Fitting a minibinder to a UBC core domain

This site poses a mixed chemical problem: nonpolar side chains on strands and loops lie beside a helix rich in arginine and lysine, so a binder must cover a greasy surface while accommodating charge. The target is a UBC core domain-containing protein from Eumetazoa, and the binder has 64 residues. Every structure and binding outcome here is computed, and none is measured.

Target sequence: MSGIALSRLSQERKAWRKDHPFGFVAVPTKNPDGTMNLMNWECAIPGKKGTLWEGGLYKLRMLFKDDYPSSPPKCKFEPPIFHPNVYPSGTVCLSILEEDKDWRPRLPHTRISIIVQIKQLIYKPNDNANRMDYEKRVRAQAKKFAPT

Starting binder: NDDDEDWSSEDDRQLFEVAVIWVKMPVKQAIREVRKIIKDPKLSPDFKEYLREELKEYIKENSQ

Each step alters the reference, the best design so far, and its substitutions are carried forward only if the variant becomes the new reference.

1. D3F replaces an aspartate in the binder's opening loop that has no steady contact with the target. Think of D3F as a neutral substitution for predicted binding. The new ring finds no lasting partner either.

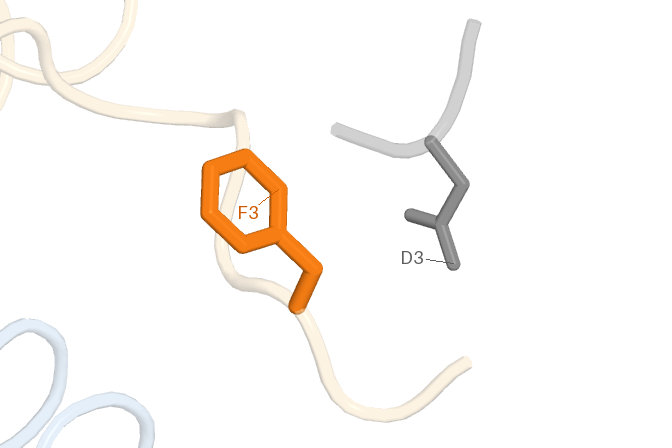
D3F, with the old binder laid onto the new pose, the old side chain gray and the new one orange; target residues, blue in these close-ups, are too distant to be drawn. Dashes in these pictures mark polar contacts in a single prediction; some don't hold up in repeat predictions, and the text doesn't count them.

2. K24I replaces a lysine in the binder's first helix that hydrogen-bonds to the backbone of target Thr148. For the K24I variant, predicted binding deteriorates. Isoleucine rests against target Pro147 but cannot donate that side-chain bond, and binder Val23 and Glu57 lose contact with target Gly56 and Phe22, respectively. These losses may together explain the decline.

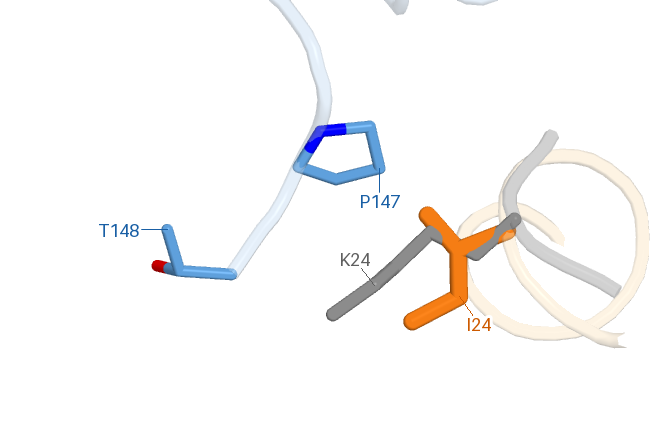
K24I with target Pro147 and Thr148.

3. N62A shortens an asparagine in the third helix that only grazes target Lys49. Should N62A be made, recognition is expected to continue essentially unaltered. Alanine has no steady partner, and binder Glu54 shifts its packing from target Phe22 to His20. The asparagine apparently contributes little.

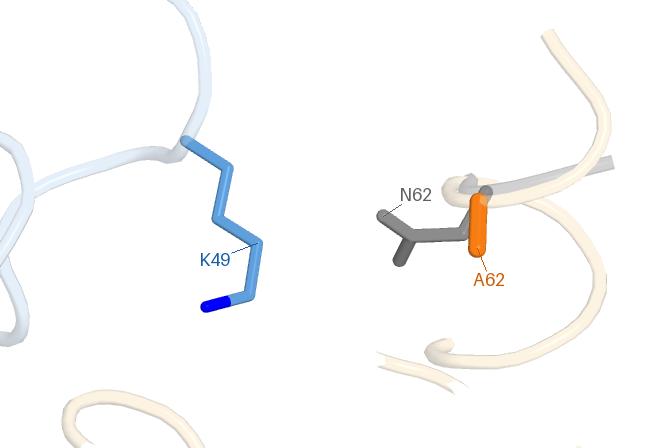
N62A with target Lys49.

4. V20R replaces a first-helix valine lying against target Pro147. The V20R variant is predicted to bind about as well as the reference. Arginine keeps that contact and adds a hydrogen bond to the backbone of target Thr148, whose value may be offset by the cost of ordering a flexible side chain.

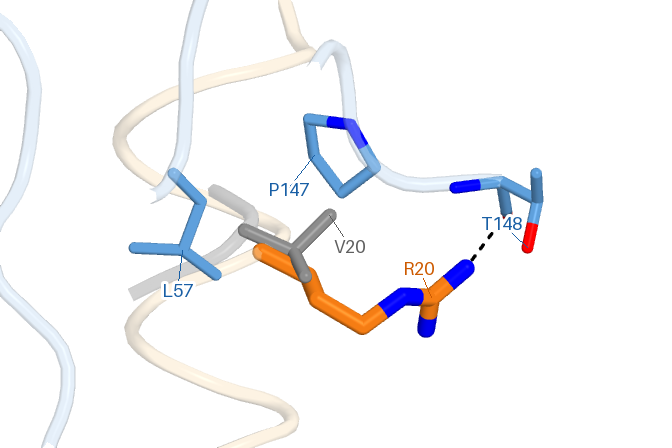
V20R with target Leu57, Pro147 and Thr148.

5. E61R reverses the charge of a third-helix glutamate with no steady target contact. The modelled interaction benefits, and the variant becomes the reference. Arg61 reaches target Phe22, joining the binder residues around that ring. Arginine's flat, positive tip suits an aromatic neighbor, which plausibly explains the gain.

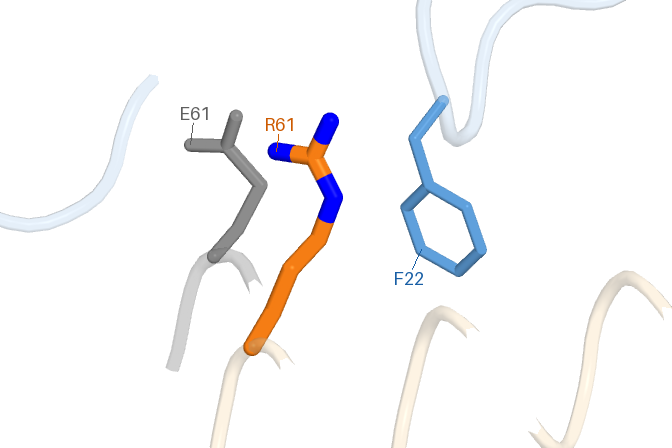
E61R with target Phe22.

6. W22Y shrinks the first-helix tryptophan that leans on target Phe22. Think of W22Y as making no real difference to computed binding. Tyrosine keeps the contact, suggesting that either aromatic side chain serves.

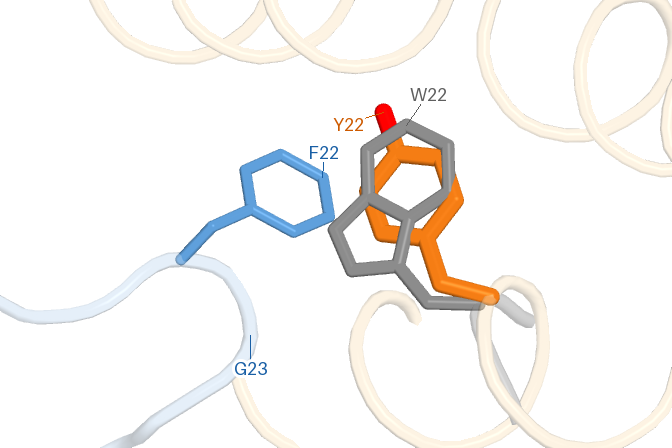
W22Y with target Phe22 and Gly23.

7. D6N/E10A/K24E changes loop residue Asp6 and first-helix residues Glu10 and Lys24, which only brush the target, at Arg17, Lys30 and Pro147/Thr148, respectively. For this variant, binding is predicted to weaken. Asn6 and Ala10 have no steady partners, Glu24 lies against target Ala146 and Pro147, and binder Asp4 gains a salt bridge to target Lys14. These contacts do not explain the decline or single out a cause.

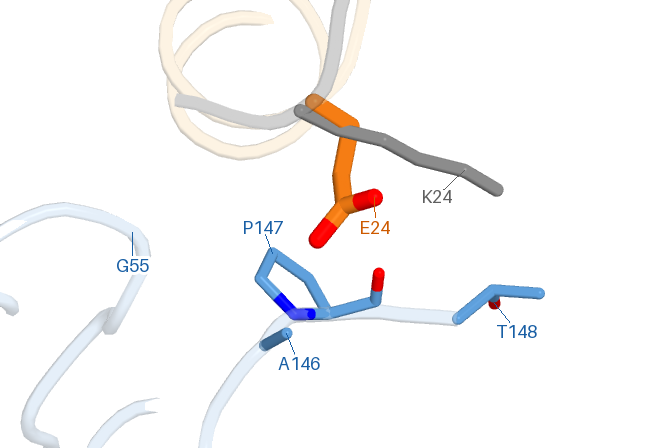
K24E with target Gly55, Ala146, Pro147 and Thr148.

8. D12N neutralizes a first-helix aspartate that forms a salt bridge with target Arg13 and sits against target Val27. Should D12N be made, predicted recognition improves greatly, and this variant becomes the reference. Asn12 gives up the salt bridge but stays on Val27. In the binder's loop, Glu5 gains a backbone hydrogen bond to target Arg13, while Asp6 pairs with target Lys30 and touches Met36. Binder Val20 and Glu54 lose some packing. A neutral amide probably costs less than a carboxylate to shield from water beside valine, and may let the loop settle.

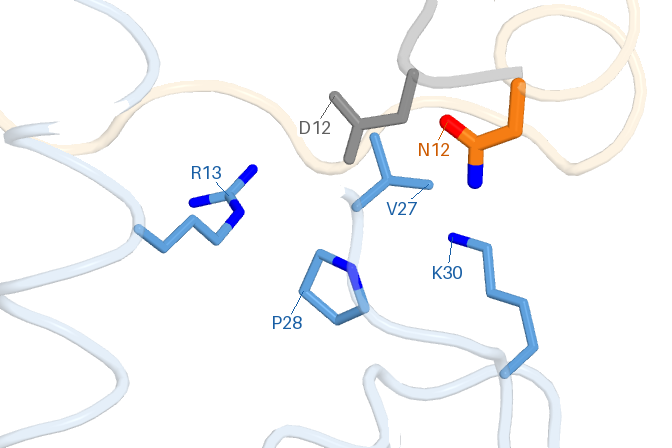
D12N with target Arg13, Val27, Pro28 and Lys30.

9. E53R reverses the charge of a third-helix glutamate that has no steady partner on the target. The variant is expected to bind much as the reference does. Arg53 also makes no lasting contact, so adding positive charge to this helix seems insufficient in itself.

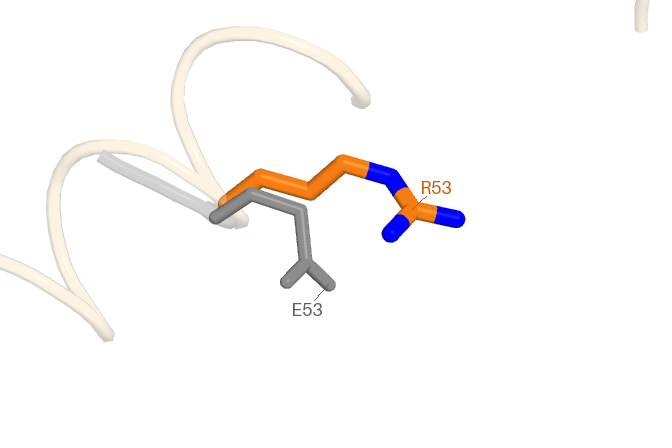
E53R, with no target residue close enough to be drawn.

10. D6E/F16V/K24R changes loop residue Asp6, which meets target Lys30 and Met36, and two first-helix residues: Phe16, spread over target Val25, Val27, Glu42, Cys43 and Ala44, and Lys24, against target Ala146. The predicted interaction suffers. Glu6 keeps its partners and adds a hydrogen bond to the Met36 backbone, and Arg24 bonds to the backbone of target Gly55. Val16, however, only skims target Val25, Leu57 and Lys59. Losing the ring's broad coverage is the likeliest cause, though it is not isolated.

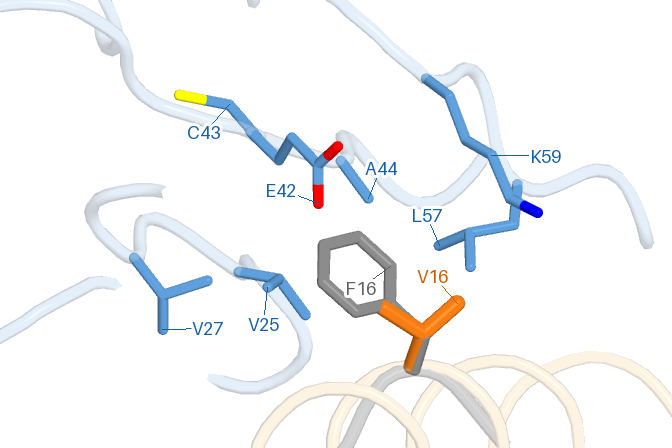
F16V with target Val25, Val27, Glu42, Cys43, Ala44, Leu57 and Lys59.

11. D6Y/Y50F/E54G alters Asp6, still beside target Lys30 and Met36, and two third-helix residues: Tyr50, which lies against and hydrogen-bonds to target His20, and Glu54, which grazes target His20 and Phe22. Think of this combination as a large downgrade to predicted binding. Tyr6 and Phe50 retain packing but lose the salt bridge and hydrogen bond, Gly54 hardly reaches Phe22, and binder Trp7 leaves target Val27. Binder Val20 and Lys24 gain contact with target Pro147. The lost polar bonds and a helix-loosening glycine could all contribute.

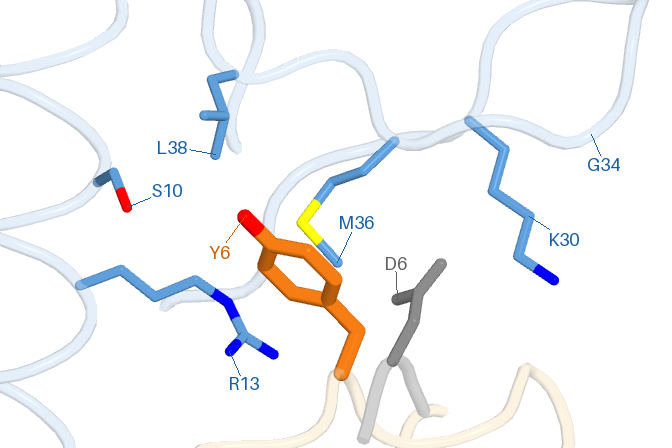
D6Y with target Ser10, Arg13, Lys30, Gly34, Met36 and Leu38.

12. V20A trims the first-helix valine, now only lightly touching target Leu57 and Pro147. For the V20A variant, computed binding persists about unchanged. Alanine nestles against Pro147, and binder Lys24 moves from target Ala146 to Pro147 and the Thr148 backbone. Position 20 appears tolerant of both small and large side chains.

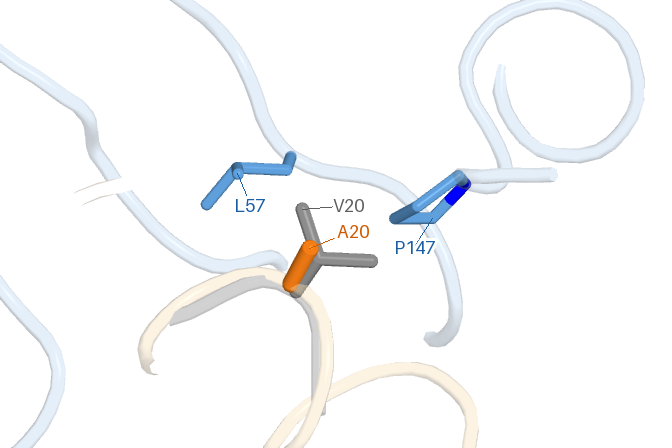
V20A with target Leu57 and Pro147.

13. D3F/E5V/D46S removes acids from the loop and third helix. Asp3 has no steady partner, Glu5 makes backbone hydrogen bonds with target Arg13 and Arg17, and Asp46 forms a salt bridge with Arg17. Should these substitutions be made, recognition is predicted to improve, giving a new reference. Phe3 lies against target Arg17 and Lys18, Val5 keeps the backbone bonds, and Ser46 has no steady contact. Binder Asp4 gains a backbone bond to Arg13 and Glu54 returns to target Phe22, while Trp7 leaves target Val27. The ring may profit from covering long basic side chains, but D3F alone was neutral in an earlier background, so credit belongs to the set.

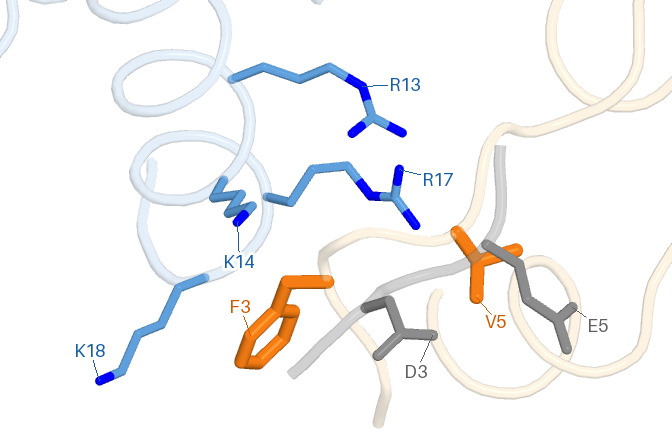
D3F and E5V with target Arg13, Lys14, Arg17 and Lys18, the old binder laid onto the new pose.

14. F3D/W22F/R61E changes loop residue Phe3, against target Arg17 and Lys18, along with helical Trp22 and Arg61, both against target Phe22. The variant is predicted to bind less avidly than the reference. Asp3 retains only Lys18, the binder's new phenylalanine keeps its contact, and Glu61 and Glu54 let go of target Phe22. New hydrogen bonds from binder Lys24, Glu54 and Asn62 apparently fail to compensate. Losing Arg61 probably matters, given step 5, although the other substitutions may contribute.

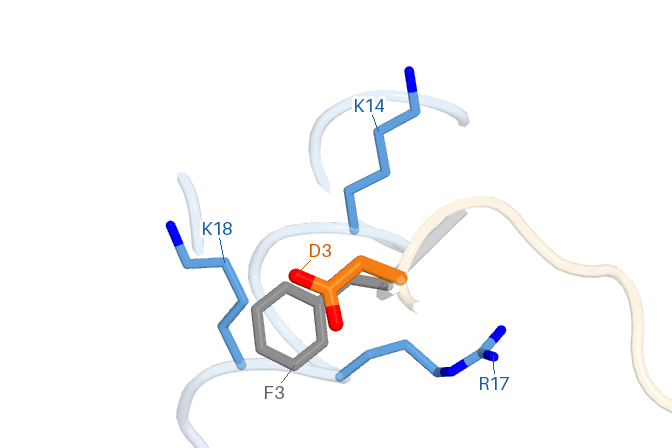
F3D with target Lys14, Arg17 and Lys18.

15. V5A/N12G/A19V changes loop residue Val5, backbone-bonded to target Arg13 and Arg17, and first-helix residues Asn12 and Ala19, which rest on target Val27 and Leu57, respectively. The modelled interaction suffers severely. The binder can no longer be placed reliably, so no new contacts can be read. Glycine might destabilize the helix, or valine might crowd the space at position 19, but both are conjectures.

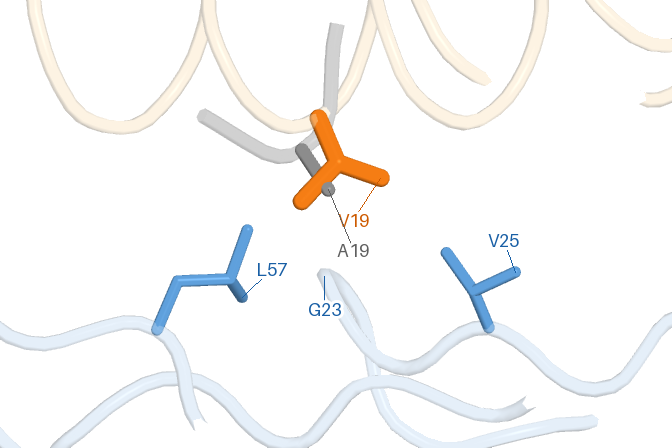
A19V with target Gly23, Val25 and Leu57.

16. S9A removes the hydroxyl from a first-helix serine in faint contact with target Lys30. Think of S9A as neutral for predicted binding. Alanine makes the same faint contact, so the hydroxyl seems dispensable.

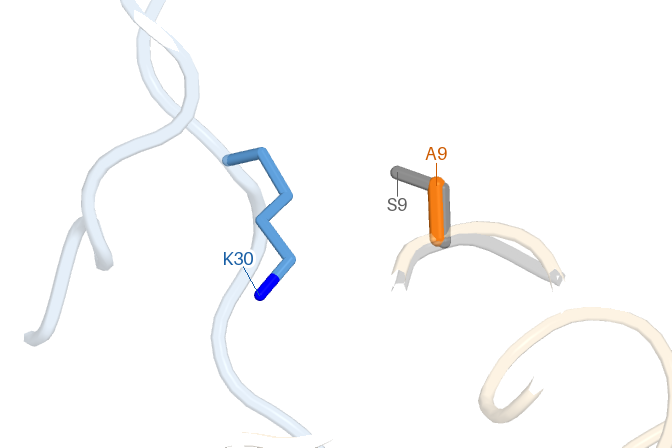
S9A with target Lys30.

17. W7Y replaces a loop tryptophan that lies along target Arg17 and makes a backbone hydrogen bond with target Lys30. For the W7Y variant, binding is expected to stay about the same. Tyrosine preserves both interactions and adds a hydrogen bond to Arg17, perhaps balancing its smaller ring surface.

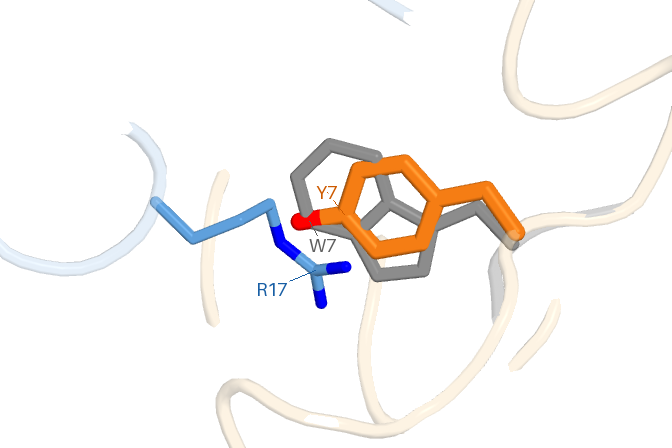
W7Y with target Arg17.

18. N12D restores the charge at the first-helix position resting on target Val27. Should N12D be made, predicted recognition deteriorates sharply. Asp12 still meets Val27 but does not recover its salt bridge to target Arg13. Binder Phe3 loses target Arg17 and Lys18, and Asp4 loses its backbone bond to Arg13. As in step 8, a charge here seems costly and appears to unsettle the loop.

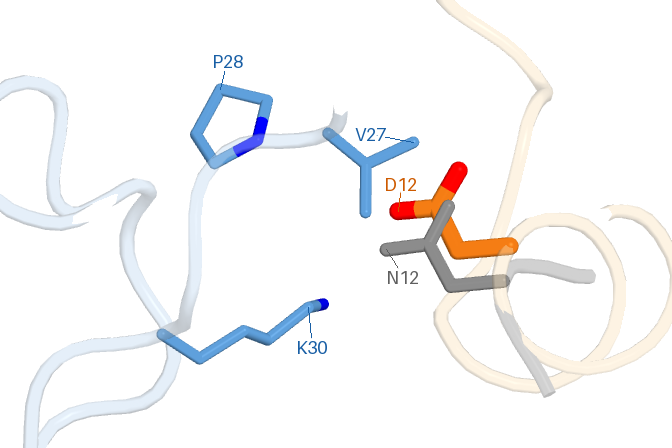
N12D with target Val27, Pro28 and Lys30.

The best design overall is that of step 13, carrying D3F/E5V/D12N/D46S/E61R. Its interface is modelled with confidence, and it is predicted to bind far better than the starting binder.

Final binder: NDFDVDWSSEDNRQLFEVAVIWVKMPVKQAIREVRKIIKDPKLSPSFKEYLREELKEYIKRNSQ

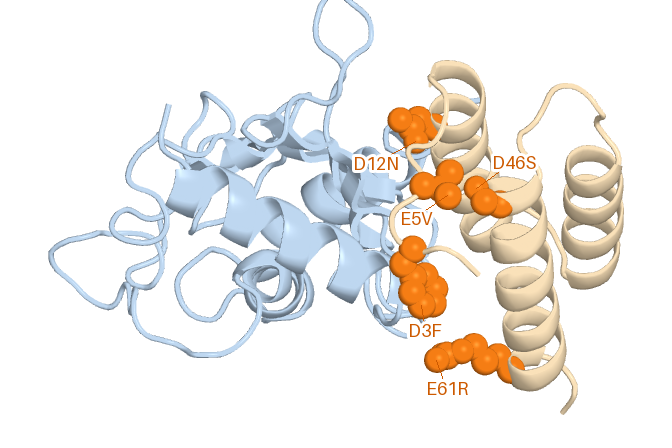
The whole final complex, with the target pale blue, the binder pale orange and side chains that differ from the start as orange spheres.

The predictions favor a largely nonpolar first-helix face, with binder Leu15, Phe16, Ala19 and Val23 covering target Val25, Val27, Ala44, Leu57 and Pro46. Their clearest preference is for neutral asparagine over aspartate at binder position 12. Around target Phe22, they favor arginine at 61 and accept tryptophan or tyrosine at 22, alongside binder Glu54, Glu57 and Tyr58.

Near the target's basic helix, the favored loop combines aromatic rings at 3 and 7 with backbone hydrogen bonds at 4 and 5. It keeps acids where they have partners, pairing binder Asp4 and Asp6 with target Lys14 and Lys30. Binder positions 9, 20, 53 and 62 tolerate the substitutions tried.

The predictions argue against aspartate at 12 and isoleucine at 24. More tentatively, since these changes came in groups, they discourage shrinking Phe16, enlarging Ala19, putting glycine in the helices, and giving up the polar bonds of Asp6 and of Tyr50, which holds target His20.